Scientist: The target is a monooxygenase from Streptomyces.

Target sequence: MVVLISEFRLESESDGFRDVFEKTSEFFRAQPGYLKHLLARSLDDPLTQVAVSYWENNESVQRMGAQPEFQDVIGKLGEAARHISDTSTTVLSVKHSTLADSHAG

Starting binder: MSEEKKELIREVIEILKELLKKAEKVESDEEKKEFEEEYKRFLEELDKLFEKLGDGRYRLLFNFFKLMDPLPEIKEAAKNLIKFFEKKLES

In silico complex, binder last:
């Protein structure tokens, strides 16, 4: 399982970013290997938001990013919020999890 | 879009096309190893251009591009990104 994380800076606290996130999520849900997608807001800085998605493996993320539709979908997300830095988009291999997936069994 | 931003986008397209050409020529394990080193240099050049562009839309697209594997997926990702930027120049 891998986790794709992106950090965004909004210009305002409006809900417009949520709508674009939902469109991105619709695209992600249609992709083979998709598991979960969430949007979280920083409690210390309400204009900073983090999008997190969970995928079966890195190959699934690779195939998703190679889809022709990807540029338009992600482009709209990037238009709705400024990406904070070059290093704020990353893919992480999950080494250990003790939450819900252990109990959801 | 300013002429300066259009020129930066043209430079991005040129680098992506060269990257694609080199990726398409890889046949041996030695060529693969050589391409993987060149790929790092391509990414360094692109990073500078995307920083100068300063556009969150393009920076996010590039950050995802940087996550692509250099040989199985990068060719299709590069083709898609070239098409995306060529359309932006036509607007």
């Amino acid at each position: 399982m891998v986790v794709l994380i992106s950090e965004f800076r909004l210009e305002s606290e409006s809900d417009g970013f949520r709508d674009v996130f939902e469109k991105t999520s619709e695209f992600f849900r249609a992709q083979p290997g998709y598991l979960k997608h969430l949007l979280a807001r920083s409690l210390d800085d309400p204009l900073t938001q983090v999008a997190v998605s969970y995928w079966e493996n890195n190959e699934s993320v690779q195939r998703m990013g190679a889809q022709p539709e990807f540029q338009d979908v992600i482009g709209k997300l990037g238009e709705a919020a400024r990406h904070i830095s070059d290093t704020s988009t990353t893919v992480l291999s999950v080494k250990h999890s003790t939450l819900a997936d252990s109990h959801a069994g | 879009m300013s002429e300066e931003k259009k020129e930066l986008i043209r430079e991005v397209i040129e680098i992506l096309k060269e990257l694609l050409k080199k990726a398409e020529k890889v046949e041996s394990d030695e060529e693969k190893k050589e391409f993987e080193e060149e790929y790092k240099r391509f990414l360094e050049e692109l990073d500078k251009l995307f920083e100068k562009l300063g556009d969150g839309r393009y920076r996010l697209l590039f950050n995802f591009f940087k996550l692509m594997d250099p040989l199985p997926e990068i060719k299709e990702a590069a083709k898609n990104l070239i098409k995306f930027f060529e359309k932006k120049l036509e607007s």

All structures and binding outcomes here are computed predictions, not measurements.

Take D47G/L67Y, in the binder's second and third helices. D47 lies near the target's like-charged D86, while L67 touches target V91 and makes a backbone hydrogen bond to Q62. Is predicted binding gained or reduced?

Colleague: Neither; it's about the same, so we keep the starting design. G47 has no steady contact, and Y67 keeps leucine's contacts while adding a hydrogen bond to the target's T89 backbone. Together, removing a repulsion and adding a bond bring no net benefit.

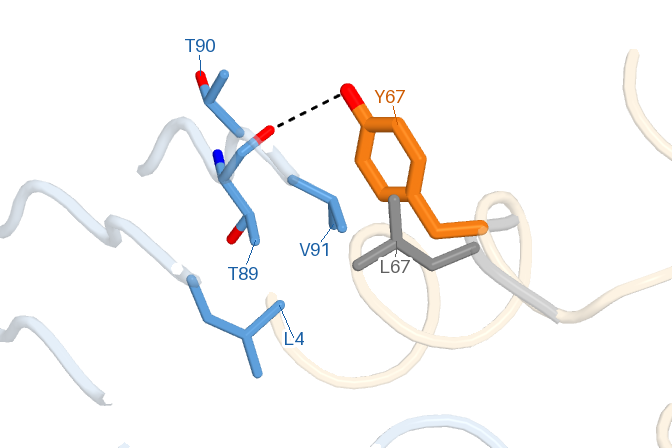
L67Y beside target L4, T89 and V91, with the old side chain gray, the new one orange and target residues blue. Only one of the repeated predictions is pictured each time, with dashes for its possible hydrogen bonds; only those that persist from model to model count as bonds in the text.

Scientist: In helix 3, R57 forms a salt bridge with target E79, and F64 rests against target L4, F70, I74 and T89. Would R57Q/F64Q be worth keeping?

Colleague: Yes, predicted binding improves, and this becomes the working design. Q57 touches target I74, and Q64 touches G65 and F70. Binder R59 gains a hydrogen bond to the target's S85 backbone. The helix may settle better with these substitutions, though neither can be credited alone.

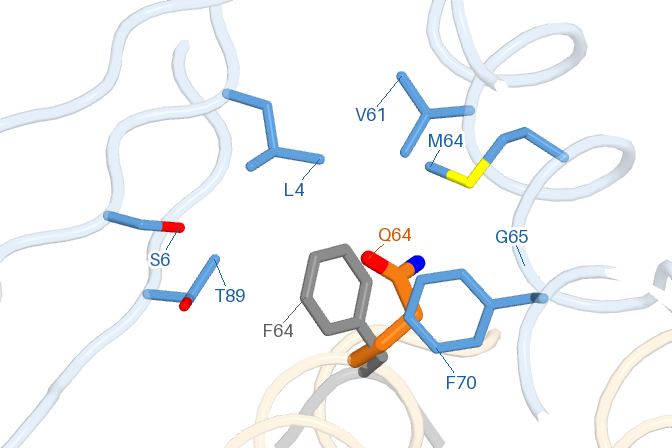
F64Q among target L4, G65, F70 and T89.

Scientist: Binder N63 lies against target S88 and T89, while L81, in helix 4, grazes target Q71. Is N63Q/L81Q predicted to strengthen or weaken binding?

Colleague: To weaken it. Q63 hydrogen-bonds to the target backbone at T87 and S88, and Q81 still grazes Q71. However, binder L61 and F84 lose contact with target F70 and Q71 respectively, which may outweigh the new bonds.

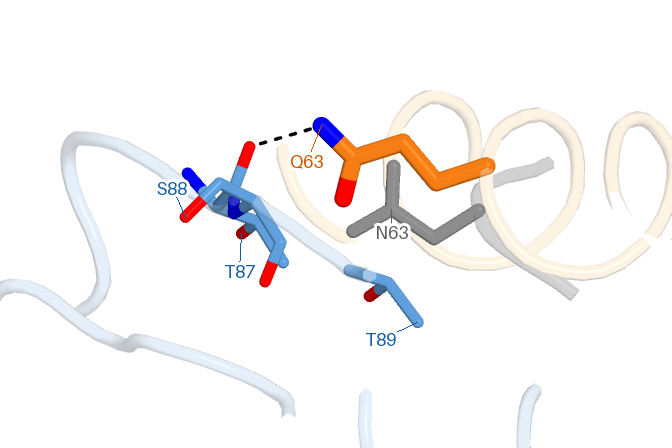
N63Q beside target T87, S88 and T89.

Scientist: M68, in a binder loop, touches target Q62, G65 and A66. N80, in helix 4, hydrogen-bonds to the target's A66 backbone and touches P68 and Q71. Characterise the outcome of M68D/N80G.

Colleague: Predicted binding is severely impaired, with no reliable placement on the target. Aspartate puts charge where methionine packed, and glycine removes a bonding side chain while loosening a helix. Either could be responsible.

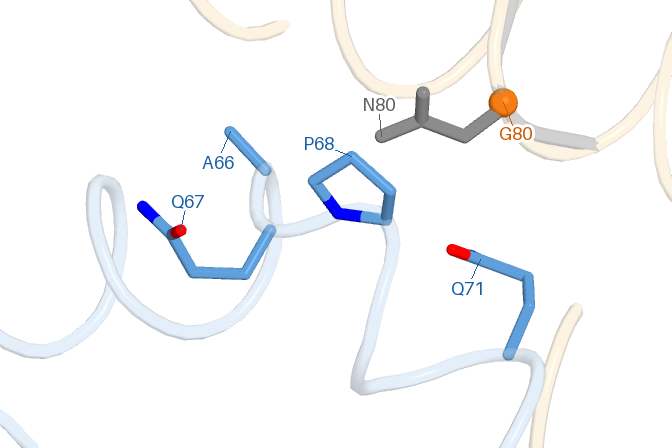
N80G overlaid on the working design's pose, near target A66, P68 and Q71.

Scientist: In helix 4, E73 touches target Q62 and F84 touches target Q71. Would E73I/F84M strengthen the grip?

Colleague: No, the modelled grip weakens. I73 still meets Q62, but M84 only brushes Q71. Losing the ring's broad packing surface is one plausible cause.

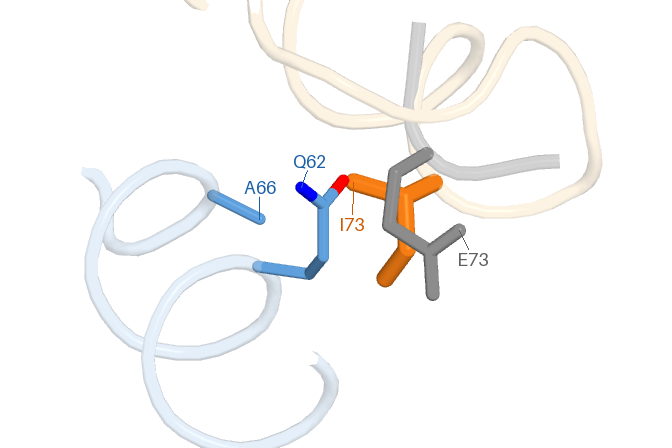
E73I near target Q62 and A66.

Scientist: M68I alone changes the methionine lying across target Q62, G65 and A66. Is binding gained or reduced?

Colleague: Reduced, in the prediction. Of those three, I68 reaches only G65. A shorter, branched side chain apparently cannot follow the target helix as flexible methionine does.

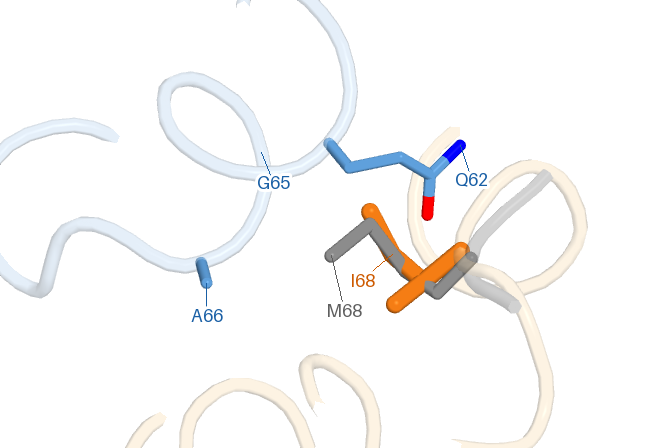
M68I beside target Q62, G65 and A66.

Scientist: L60, in helix 3, nestles against target F8, I74 and I84, and M68 again spans target Q62, G65 and A66. Would L60A/M68N be worth adopting?

Colleague: No, predicted binding falls sharply, and the binder's position becomes uncertain. Alanine probably leaves a hydrophobic patch unfilled, while asparagine is short and polar where methionine packed.

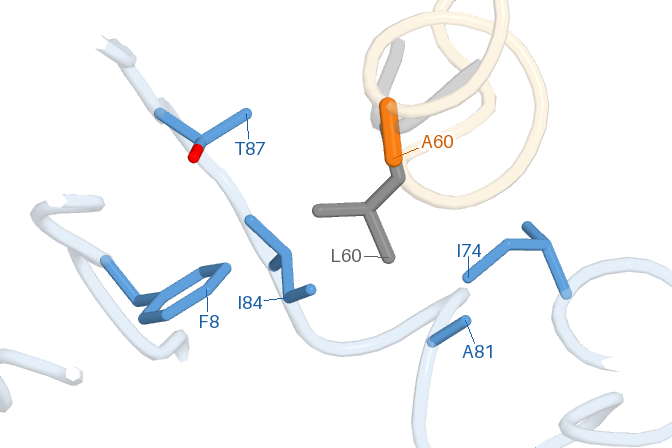
L60A overlaid on the working design's pose, near target F8, I74 and I84.

Scientist: Binder N80 bonds to the target's A66 backbone and touches P68 and Q71, and L81 skims Q71. Is N80E/L81R predicted to strengthen or weaken binding?

Colleague: To weaken it greatly, leaving no dependable bound arrangement. Unlike asparagine, glutamate's charged side chain cannot donate a hydrogen bond to a backbone carbonyl. That may matter, though R81 could also contribute.

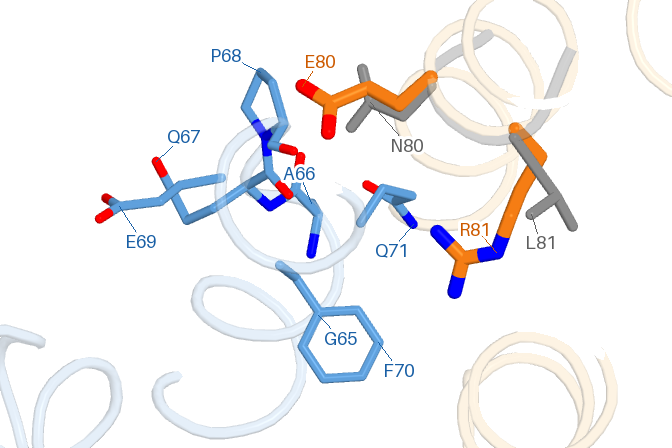
N80E/L81R overlaid on the working design's pose, near target A66, Q67, P68 and Q71.

Scientist: R59, in helix 3, hydrogen-bonds to the target's S85 backbone and lies against T87. How would you characterise R59Q?

Colleague: Binding is predicted to suffer. Q59 makes no lasting contact, and binder L60, L61 and N63 each lose one. Arginine's reach probably helps hold the helix against this strand, and its charge may suit the nearby target D86.

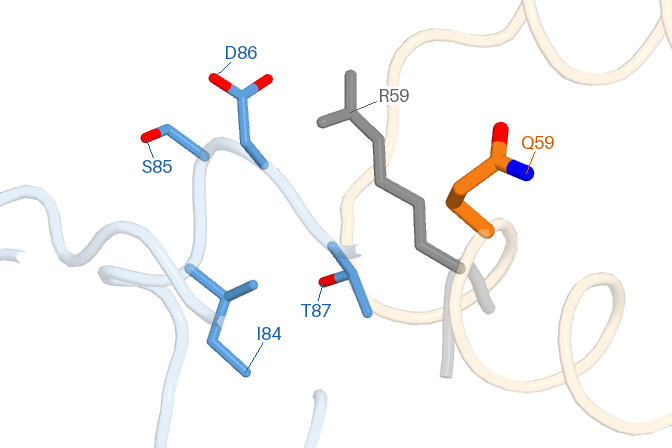
R59Q beside target S85, D86 and T87.

Scientist: L61, in helix 3, contacts target F70, Q71 and I74, while binder E73 touches only Q62. Would L61I/E73Y strengthen the grip?

Colleague: Yes, it strengthens predicted binding, and the working design takes both mutations. I61 only brushes target Q71 and I74, but Y73 spreads across E59, Q62, R63 and A66 and hydrogen-bonds to E59. A broad ring with a polar tip seems suited to this helix face, although the tyrosine isn't tested alone.

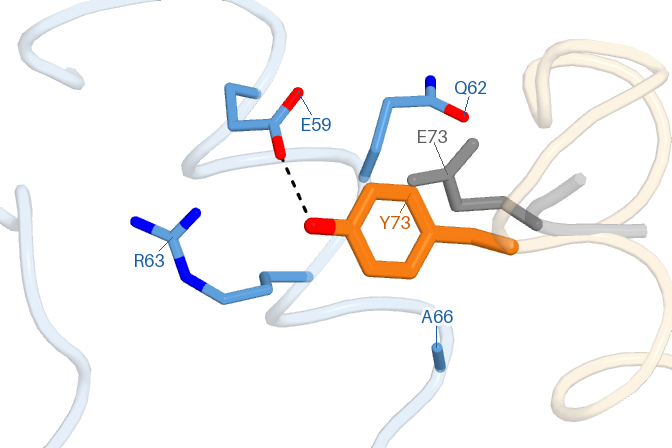
E73Y beside target E59, Q62, R63 and A66.

Scientist: Binder L60 now sits against target F8, I74 and L77, and Y73 covers that face from E59 to A66. Is binding gained or reduced with L60T/Y73D?

Colleague: Greatly reduced, by prediction. T60 just grazes target F8 and T87, and D73 retains only Q62. Both are smaller and more polar, so lost packing at two sites is the likely explanation.

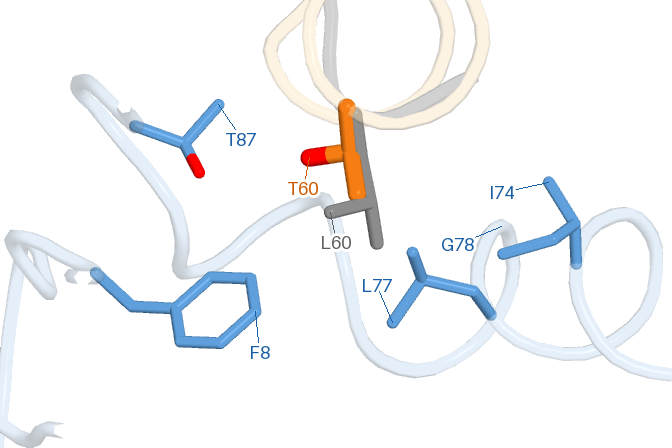
L60T near target F8, I74, L77 and T87.

Scientist: Binder L67 touches target T89 and V91, with a backbone hydrogen bond to Q62. Would L67I be worth keeping?

Colleague: Not especially; predicted binding barely changes, so leucine stays. I67 touches target L4 and V91 and preserves the backbone bond. As with tyrosine earlier, the site seems tolerant, perhaps because that bond needs no particular side chain.

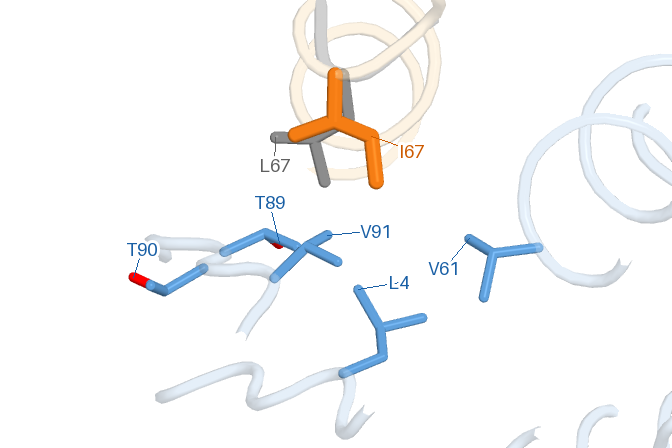
L67I near target L4, T89 and V91.

Scientist: Binder N63 hydrogen-bonds to the target's T87 backbone. Loop residue D69 touches target Q62 and makes a backbone hydrogen bond to it. Is N63E/D69E predicted to strengthen or weaken binding?

Colleague: To weaken it. E69 keeps its contacts and bonds to target N58, but E63 loses its bond and merely skims the strand. Since the earlier mutant with Q63 also declined, asparagine's short length may suit here, though both mutants carry a second change.

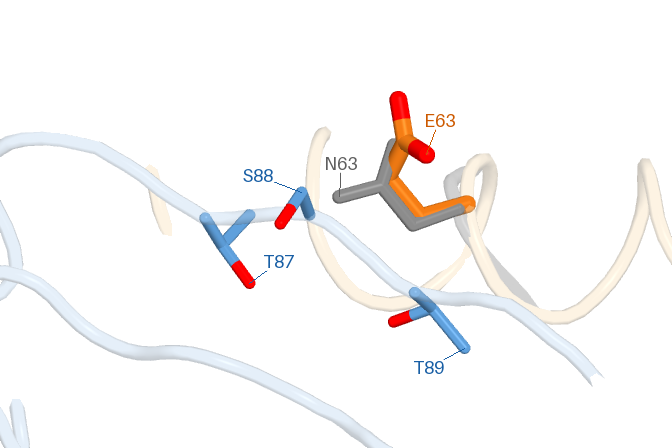
N63E beside target T87, S88 and T89.

Scientist: Characterise L60F, which changes the leucine against target F8, I74 and L77.

Colleague: Improved predicted binding, so it joins the working design. F60 meets the same three residues, and binder Q64 gains a hydrogen bond to target T89. The larger ring probably fills this hydrophobic site more completely, consistent with the poor showing of the mutants carrying alanine or threonine.

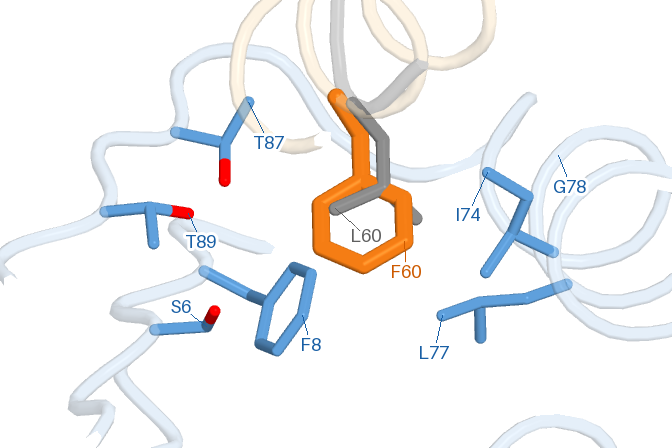
L60F among target F8, I74 and L77.

Scientist: K66, in helix 3, has no steady target contact. Would K66V strengthen the grip?

Colleague: No, the predicted grip weakens. V66 makes no steady contact either, and small gains and losses elsewhere don't explain the result. Valine's poor fit in helices is one possibility.

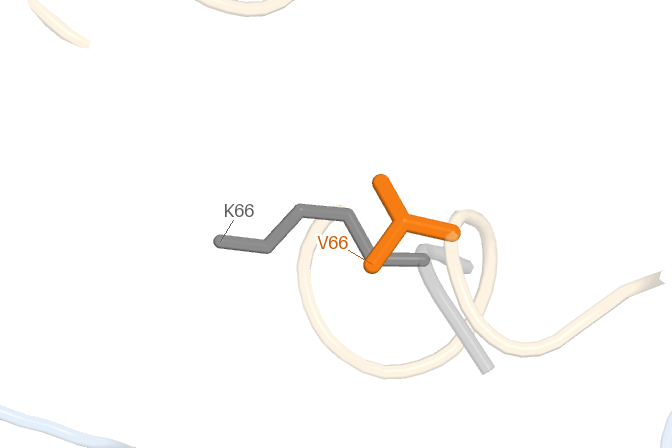
K66V, with no target residue close enough to be drawn.

Scientist: Binder D69 now hydrogen-bonds to target N58, besides its packing and backbone bond with Q62. Is binding gained or reduced with D69Q?

Colleague: It's predicted to be reduced. Q69 keeps only the backbone bond, and binder L67 loses target L4 and T89. Short aspartate may position this loop better, which would also fit the decline of the mutant carrying E69.

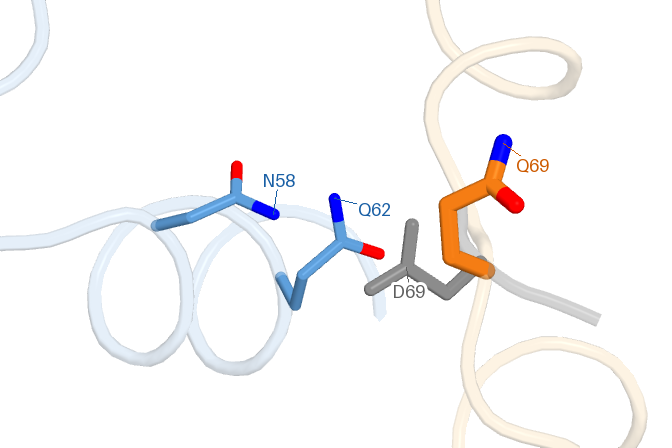
D69Q beside target N58 and Q62.

Scientist: Which design is best overall?

Colleague: The one carrying R57Q/L60F/L61I/F64Q/E73Y. It is predicted to bind far better than the starting design, with a confidently modelled interface.

Final sequence: MSEEKKELIREVIEILKELLKKAEKVESDEEKKEFEEEYKRFLEELDKLFEKLGDGQYRFIFNQFKLMDPLPYIKEAAKNLIKFFEKKLES

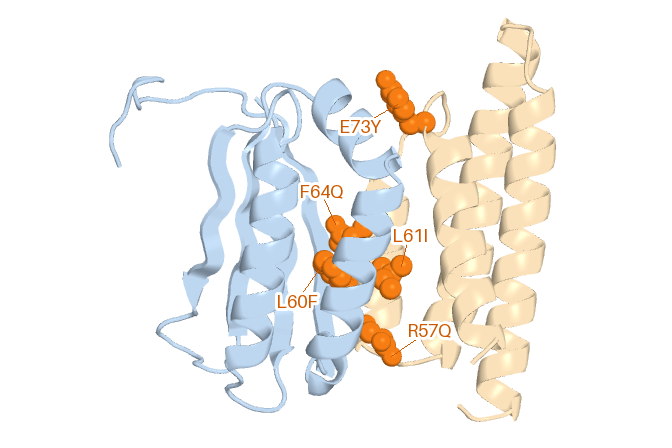
The whole final complex, with the target pale blue, the binder pale orange and side chains that differ from the start as orange spheres.

Scientist: What does this target want from a binder?

Colleague: The predictions favor a large hydrophobic side chain at binder position 60, with phenylalanine the best tried against target F8, I74 and L77. They also favor flexible methionine at 68 along the target helix, arginine at 59 reaching the strand at S85, and aspartate at 69 beside N58 and Q62. Single mutations support each of these.

Paired mutations suggest tyrosine at 73 across target E59 to A66, phenylalanine at 84 against Q71, and neutral amides at 63, 64 and 80 for hydrogen bonding. Position 67 tolerates several bulky side chains, and the salt bridge from 57 appears dispensable.

The predictions argue against small or polar residues at 60, shorter ones at 68, glutamate at 63 or 80, and valine at 66, even though that position makes no steady contact with the target.